User: What is the target?

Expert: A Fur family peroxide stress response transcriptional regulator from Anaeroplasma, possibly just one domain of it.

User: Here is its sequence: MQRRNTLQRLRVKEAIDVLGHPTSDELILYMNKTHPDVSLATIYRNLSILLEDGAVIKLKLGNSNIYEAVKEKHYHFVCRECKNIIDIPLDKMNEIMIPKEIMDNQIVDHDFVFFGYCKNCKKNIIWKEDEKNEEVCM

And the starting 63-residue minibinder: GKKYRYKILRVKNEERDDYDYPDYYLMYRDENGKLYMDKIDPSKVDLSKVNIGKYNSKWYEIQ

Computed backbone of the complex, before any changes:
């Protein structure tokens, strides 16, 4: 019967929603901790179905392959210090013009990935001096 | 203790119709890149000062 496969697919989708932009190992560990009776094969099978159905996409952001729930078009920012991934809505990028053609090629779609330092991490970069860099305390 | 960048994850408990009893987990990587996810007591963490689902700017100390 198909009911258990549907349940496991919802669990994999929920894991991606909770994690935001998980790598494969983050997704697998999350599933192992929250649903320890679900096999690795079941996780990958249902992830493949989610990708095929267009509910989830796989993206490469820098050196990381991540999964993301499909939603309205947006861009990504990746912090080089903490590795957080930030979704950038299109309306925050209204100063960028995308041409309809470039070098006699028709443009039908595009994407941007930005790399830098998020607001929290850029404070650390600004305050760093030779050997006097501030240590981070918990 | 060792210090790590970390995420706090809030996980819905499927056994509840009212969804009022989430579990909280700490997710982090050690210096070798190995990933951990450990259940935590949320009363021992100031949740108002952490980002749920994202890396936090402060380090977490593991003993």
């Amino acid at each position: 019967m198909q009911r258990r496969n549907t349940l496991q697919r919802l669990r994999v989708k929920e894991a991606i929603d909770v994690l935001g932009h998980p790598t494969s190992d983050e997704l697998i560990l999350y599933m192992n901790k929250t649903h320890p009776d679900v096999s690795l094969a079941t996780i990958y099978r249902n992830l493949s179905i989610l990708l095929e159905d267009g509910a989830v996409i796989k993206l490469k952001l820098g050196n990381s392959n991540i999964y993301e729930a499909v939603k309205e078009k947006h861009y990504h920012f990746v912090c080089r210090e903490c590795k957080n991934i930030i979704d950038i809505p299109l309306d925050k990028m209204n100063e960028i013009m995308i041409p309809k053609e470039i070098m006699d090629n028709q443009i039908v779609d595009h994407d941007f990935v930005f790399f830098g330092y998020c607001k929290n991490c850029k404070k650390n970069i600004i305050w760093k001096e030779d050997e006097k860099n501030e240590e981070v305390c918990m | 203790g060792k210090k790590y960048r970390y995420k706090i994850l809030r996980v819905k408990n499927e056994e509840r119709d009212d969804y009022d009893y989430p579990d909280y987990y700490l997710m982090y990587r050690d210096e070798n890149g190995k990933l951990y996810m450990d259940k935590i007591d949320p009363s021992k963490v100031d949740l108002s000062k952490v980002n749920i689902g994202k890396y936090n700017s402060k380090w977490y100390e593991i003993q």

Where does it sit?

Expert: Its three strands lie against a helical target surface including L19, D25, E26, L29, Y30 and K33, while a loop reaches target N84 and N120. The structures and binding effects here are a model's plausible guesses, not measurements. Each mutant is compared with the incumbent, the best design so far.

User: What does N51T do? This loop residue grazes target N120.

Expert: Predicted affinity is essentially unchanged, so the starting design stays. The binder shifts and T51 brushes target V18 and L19. Neither side chain seems to contribute much.

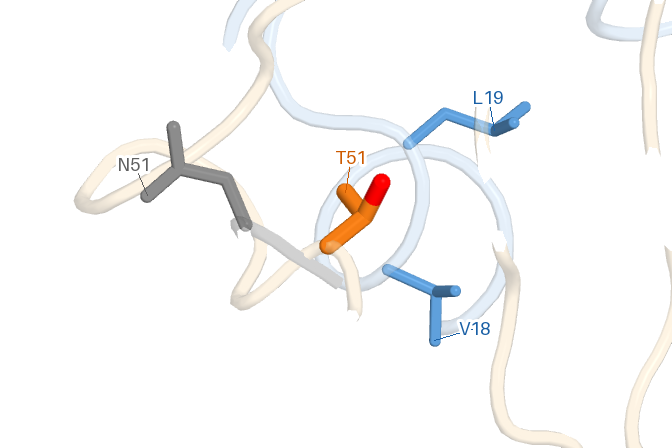
N51T near target V18 and L19, with the old side chain gray, the new one orange and target residues blue. In every panel, a dashed line is a polar contact in that particular model; the text counts only contacts that most of the models share.

User: And R10A+E14T+L35R? Binder R10 skims target V18, loop residue E14 pairs with target R11, and L35 on strand 3 rests against target D25, E26 and L29.

Expert: Predicted affinity falls sharply, and the model cannot place the binder reliably. Losing a salt bridge and a hydrophobic contact could both matter, but the swaps aren't separated.

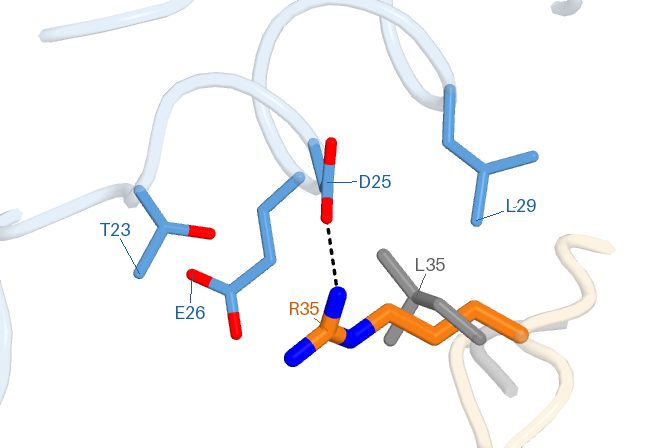
L35R with target T23, D25, E26 and L29.

User: R5Q+K7A changes strand 1, where R5 and K7 form salt bridges with target E81 and E26, respectively.

Expert: That is predicted to weaken binding. Q5 only grazes target C82 and K83, and A7 has no lasting contact. Giving up both charge pairs without replacement is a plausible cause.

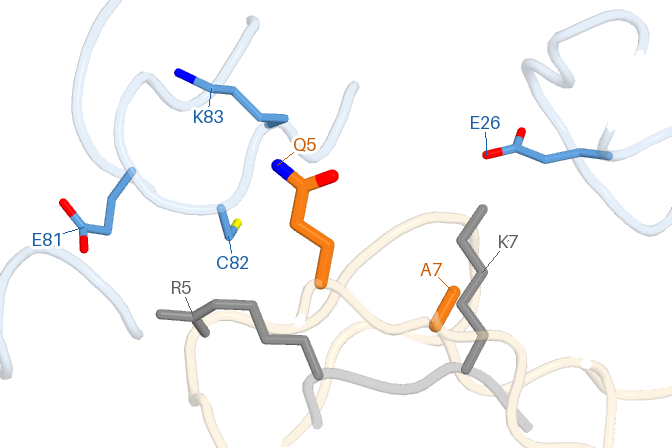
R5Q+K7A with target E26, E81, C82 and K83.

User: What about K12H+M37Y? Loop residue K12 brushes target E14, and M37 on strand 3 nestles among target L29, Y30 and K33.

Expert: It comes out far behind in the prediction, with no dependable placement. A rigid ring may not fit where flexible methionine does, though K12H could contribute.

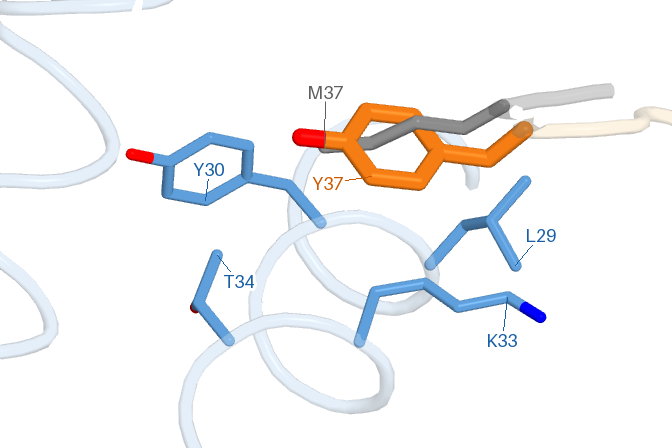
M37Y with target L29, Y30, K33 and T34.

User: And K7V+M37Y, changing that methionine and the lysine paired with target E26?

Expert: By the model, it is much less likely to bind, and its position is again uncertain. Suspicion grows around the shared tyrosine, although it never appears alone.

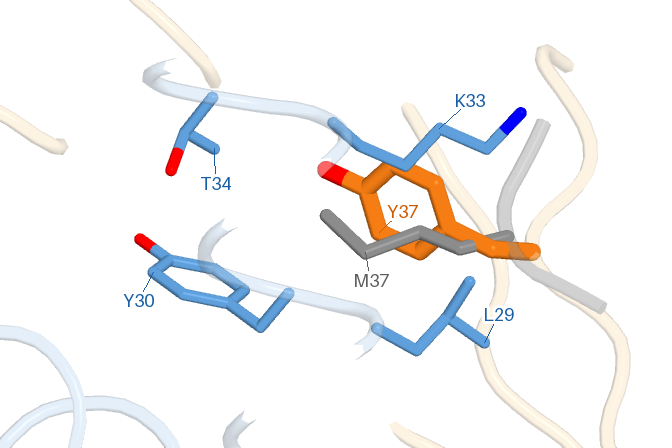
M37Y beside target L29, Y30, K33 and T34.

User: How about M27P+M37F+K58E? Besides M37, it changes M27 on strand 2, which touches target L19 and E26, and loop residue K58, which has no regular partner.

Expert: Predicted affinity decreases steeply, and no trustworthy complex emerges. Another ring at binder position 37 may crowd the site, but proline could also disrupt strand 2, since it lacks a backbone NH.

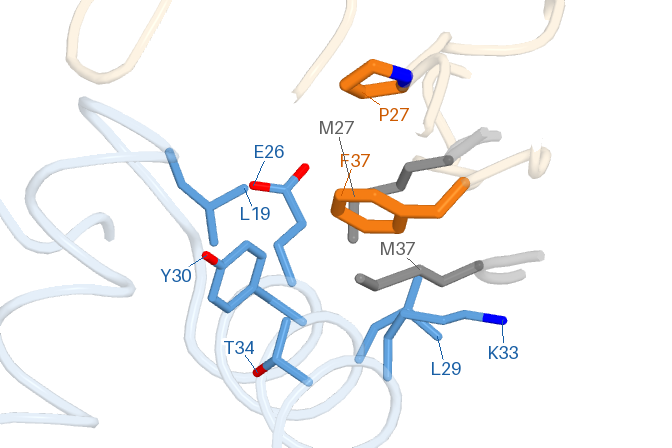
M27P and M37F with target L19, E26, L29, Y30, K33 and T34.

User: K7M+E61L replaces the lysine paired with target E26 and a loop glutamate with no stable contact. What happens?

Expert: It is predicted to strengthen binding and becomes the incumbent. The binder resettles, with L61 against target E81 and C82 and M7 just reaching target L19. Leucine may suit that spot better than an acid near target E81, though the swaps share the credit. The K7 salt bridge appears dispensable here.

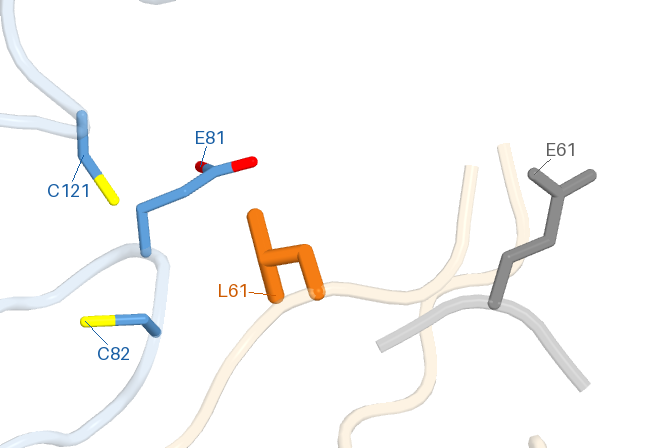
E61L with target E81, C82 and C121.

User: Then R5K+I52K+S57P? R5 now leans on target K83. In the loop, I52 has no consistent contact and S57 skims target L19 and N84.

Expert: Predicted affinity rises, so all three swaps carry forward. K5 hydrogen-bonds to the backbone of target C82, K52 remains free, and P57 tucks against target N84, I86, C118 and K119. With the binder repositioned, its Y25 meets target T34 and its K54 forms a backbone hydrogen bond with target D87. Proline may both fill a niche and stiffen the loop.

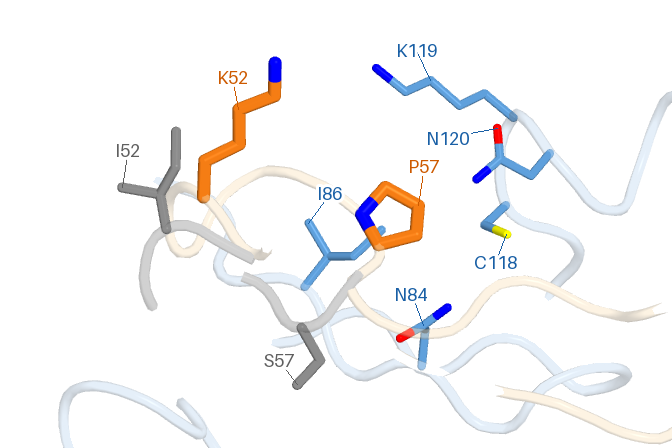
S57P and I52K with target N84, I86, C118, K119 and N120.

User: What does Y25L do to that strand 2 tyrosine lying against target T34?

Expert: The mutant comes out behind in the prediction. L25 touches target Y30 instead, and the binder moves, pulling its V11 off target T34 and its K54 off target D87. The longer aromatic side chain probably helps hold the alignment.

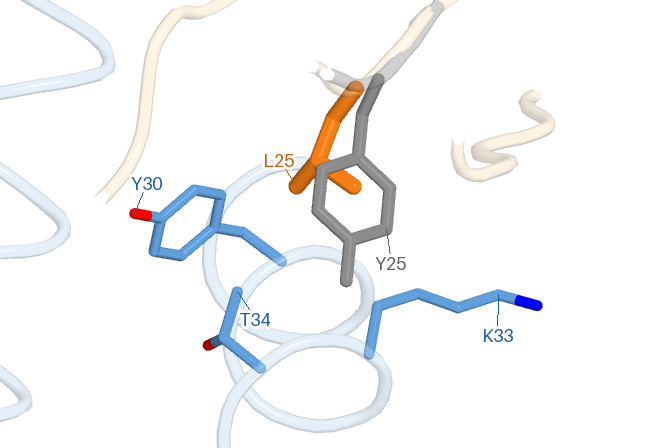
Y25L with target Y30, K33 and T34.

User: And K54R? The lysine contacts target D87 and sits near the like-charged target K71.

Expert: Predicted affinity increases, making this the incumbent. R54 keeps the backbone bond, adds salt bridges with target E72 and D87, and hydrogen-bonds to target H74. Arginine's broad guanidinium group can engage several partners at once, which likely outweighs the nearby positive charge.

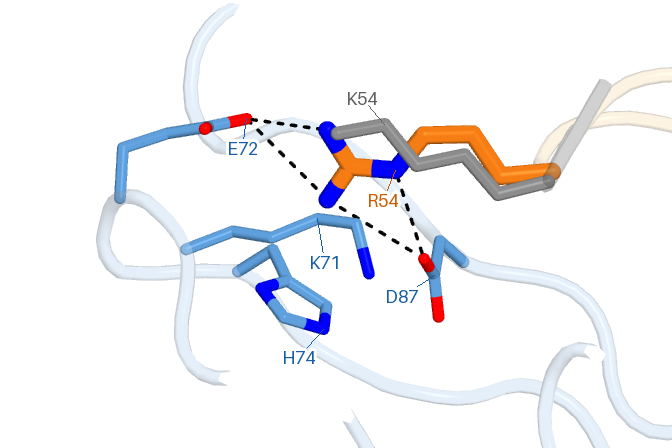
K54R with target K71, E72, H74 and D87.

User: How does E14N+Y25L fare? Binder E14 pairs with target R11 and touches target H35, while Y25 still meets target T34.

Expert: It is predicted to weaken binding greatly. N14 hydrogen-bonds to the backbone of target T34, and L25 again turns to target Y30. The drop exceeds that of Y25L on the earlier incumbent, suggesting that the salt bridge matters too.

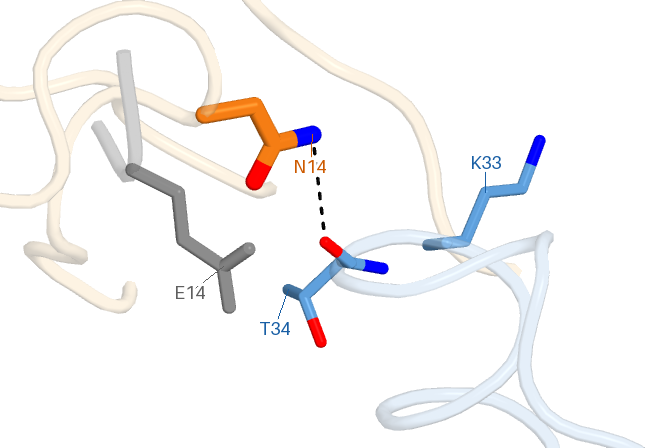
E14N with target K33 and T34.

User: Y36V changes a strand 3 residue that only grazes target L29. Any effect?

Expert: Predicted affinity falls a long way. V36 grazes the same leucine, while binder R29 loses its salt bridge with target E26. The swapped residue's contacts don't explain this; tyrosine may support the binder's own fold.

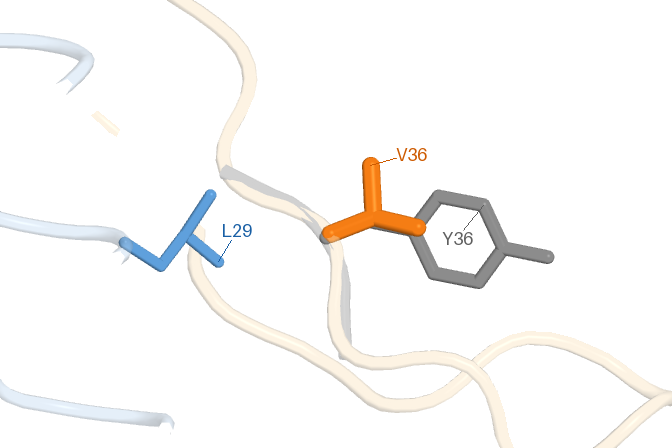
Y36V with target L29.

User: What about P57S, restoring serine where proline meets target N84, I86, C118 and K119?

Expert: The model makes it less likely to bind. S57 merely brushes target L19 and G20, and binder R54 loses hydrogen bonds with target H74 and D87. This lone swap supports the idea that proline positions the loop.

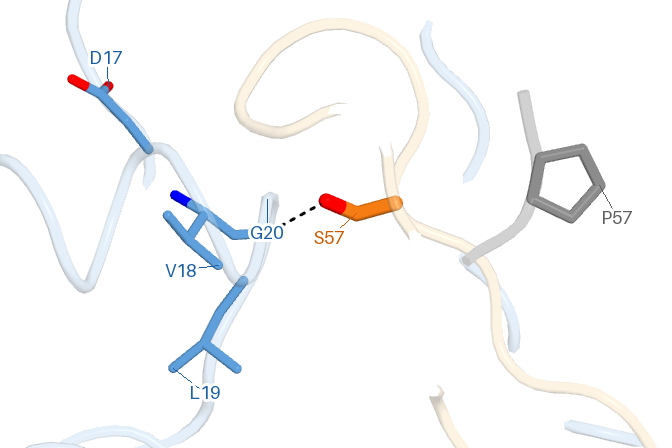
P57S with target D17, V18, L19 and G20.

User: And K5R+P57S+L61Y? Along with that proline, it replaces K5, bonded to target C82's backbone, and L61, which touches the same cysteine.

Expert: It lands far behind in the prediction. R5 rests on target K83, S57 hydrogen-bonds to target L19 and H21, and Y61 stays against target C82. Binder R54 again loses its backbone bond, so serine's new bonds seem a poor trade.

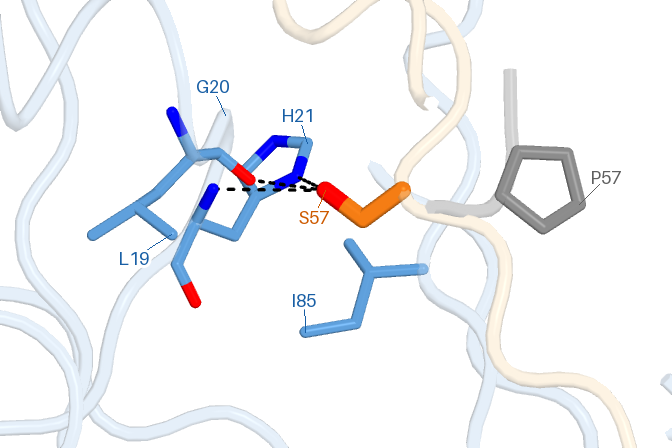
P57S with target L19, G20, H21 and I85.

User: Y55S+P57D changes the proline and Y55, which lies against target D87 and P89. What follows?

Expert: Predicted affinity decreases. S55 has no persistent contact, D57 hydrogen-bonds to target H21, and binder R54 and N56 lose hydrogen bonds with target D87 and K119. Small polar side chains probably cannot replace the rings' close fit.

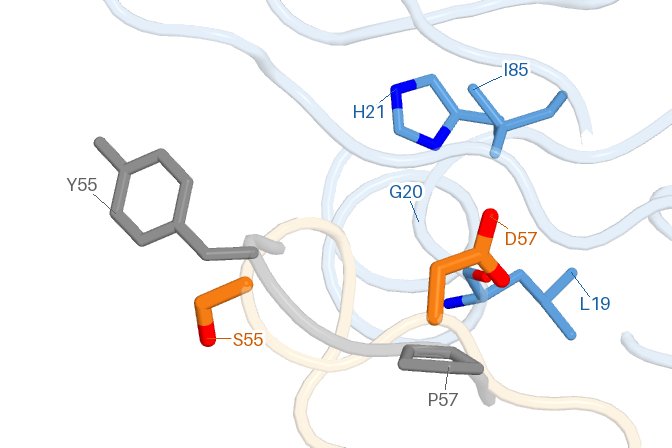
Y55S+P57D with target L19, G20, H21 and I85.

User: And P57S+L61Y, changing the proline in its niche and the leucine beside target C82, with K5 retained?

Expert: This is predicted to weaken binding severely. S57 and Y61 hydrogen-bond to the backbones of target L19 and C82, respectively, while binder R54's backbone bond disappears. Since P57S alone costs less, tyrosine seems to add harm in this setting, perhaps through bulk.

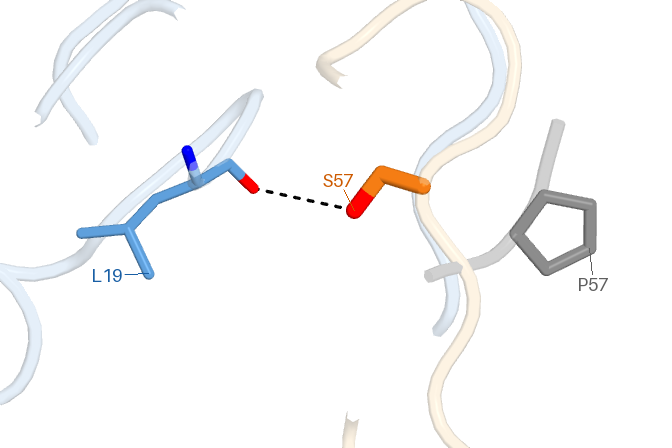
P57S with target L19.

User: What does L61P do to that leucine against target C82?

Expert: By the model, the mutant is far less likely to bind. P61 makes no lasting contact, and binder Y25 and N56 let go of target T34 and K119. Proline probably lacks leucine's reach and may distort the backbone.

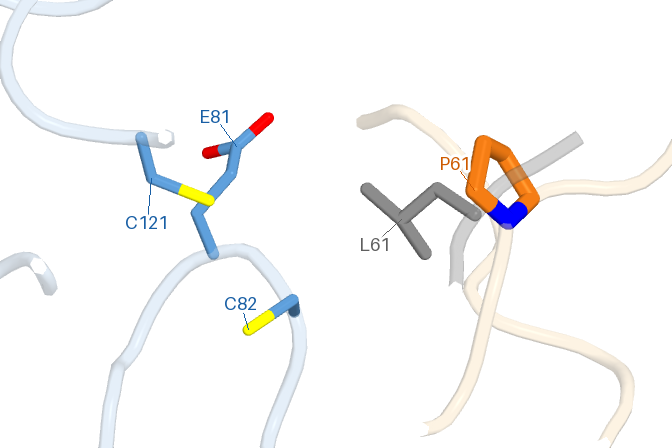
L61P with target E81, C82 and C121.

User: Which design is best overall, and what does this target want?

Expert: The best carries R5K+K7M+I52K+K54R+S57P+E61L. It comes out far ahead of the start in the prediction, with a confidently modelled interface: GKKYKYMILRVKNEERDDYDYPDYYLMYRDENGKLYMDKIDPSKVDLSKVNKGRYNPKWYLIQ

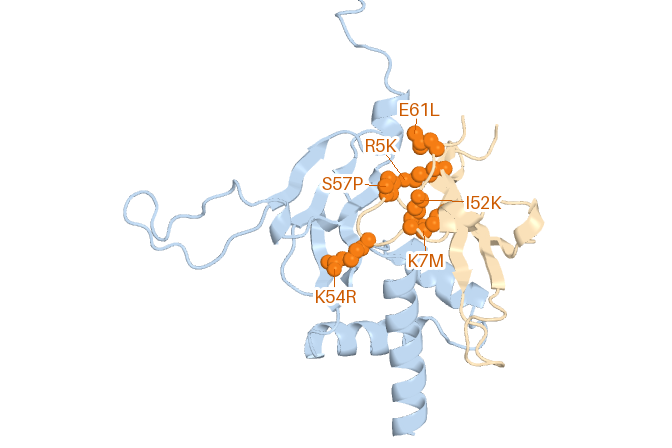
The final complex, with the target pale blue, the binder pale orange and side chains changed from the start as orange spheres.

Against the target's helices, the predictions favor nonpolar binder side chains at L9, V11, M27, L35 and M37, covering target L19, L29 and Y30, with aromatic Y25 reaching target T34. Complementary charges flank them: binder E14 faces target R11, and binder R29 faces target D25 and E26. Several of these positions change only in combination or not at all, so their roles are less certain.

In the binder's loop, the predictions favor arginine at 54 for target E72, H74 and D87, proline at 57 for the niche around target I86, and leucine at 61 beside target C82. Binder Y55 and W59 add aromatic contacts.

They disfavor shrinking binder Y25 or Y36, serine at 57 and proline at 61. More tentatively, they argue against aromatic rings at binder positions 37 and 61, and against losing the acid at 14.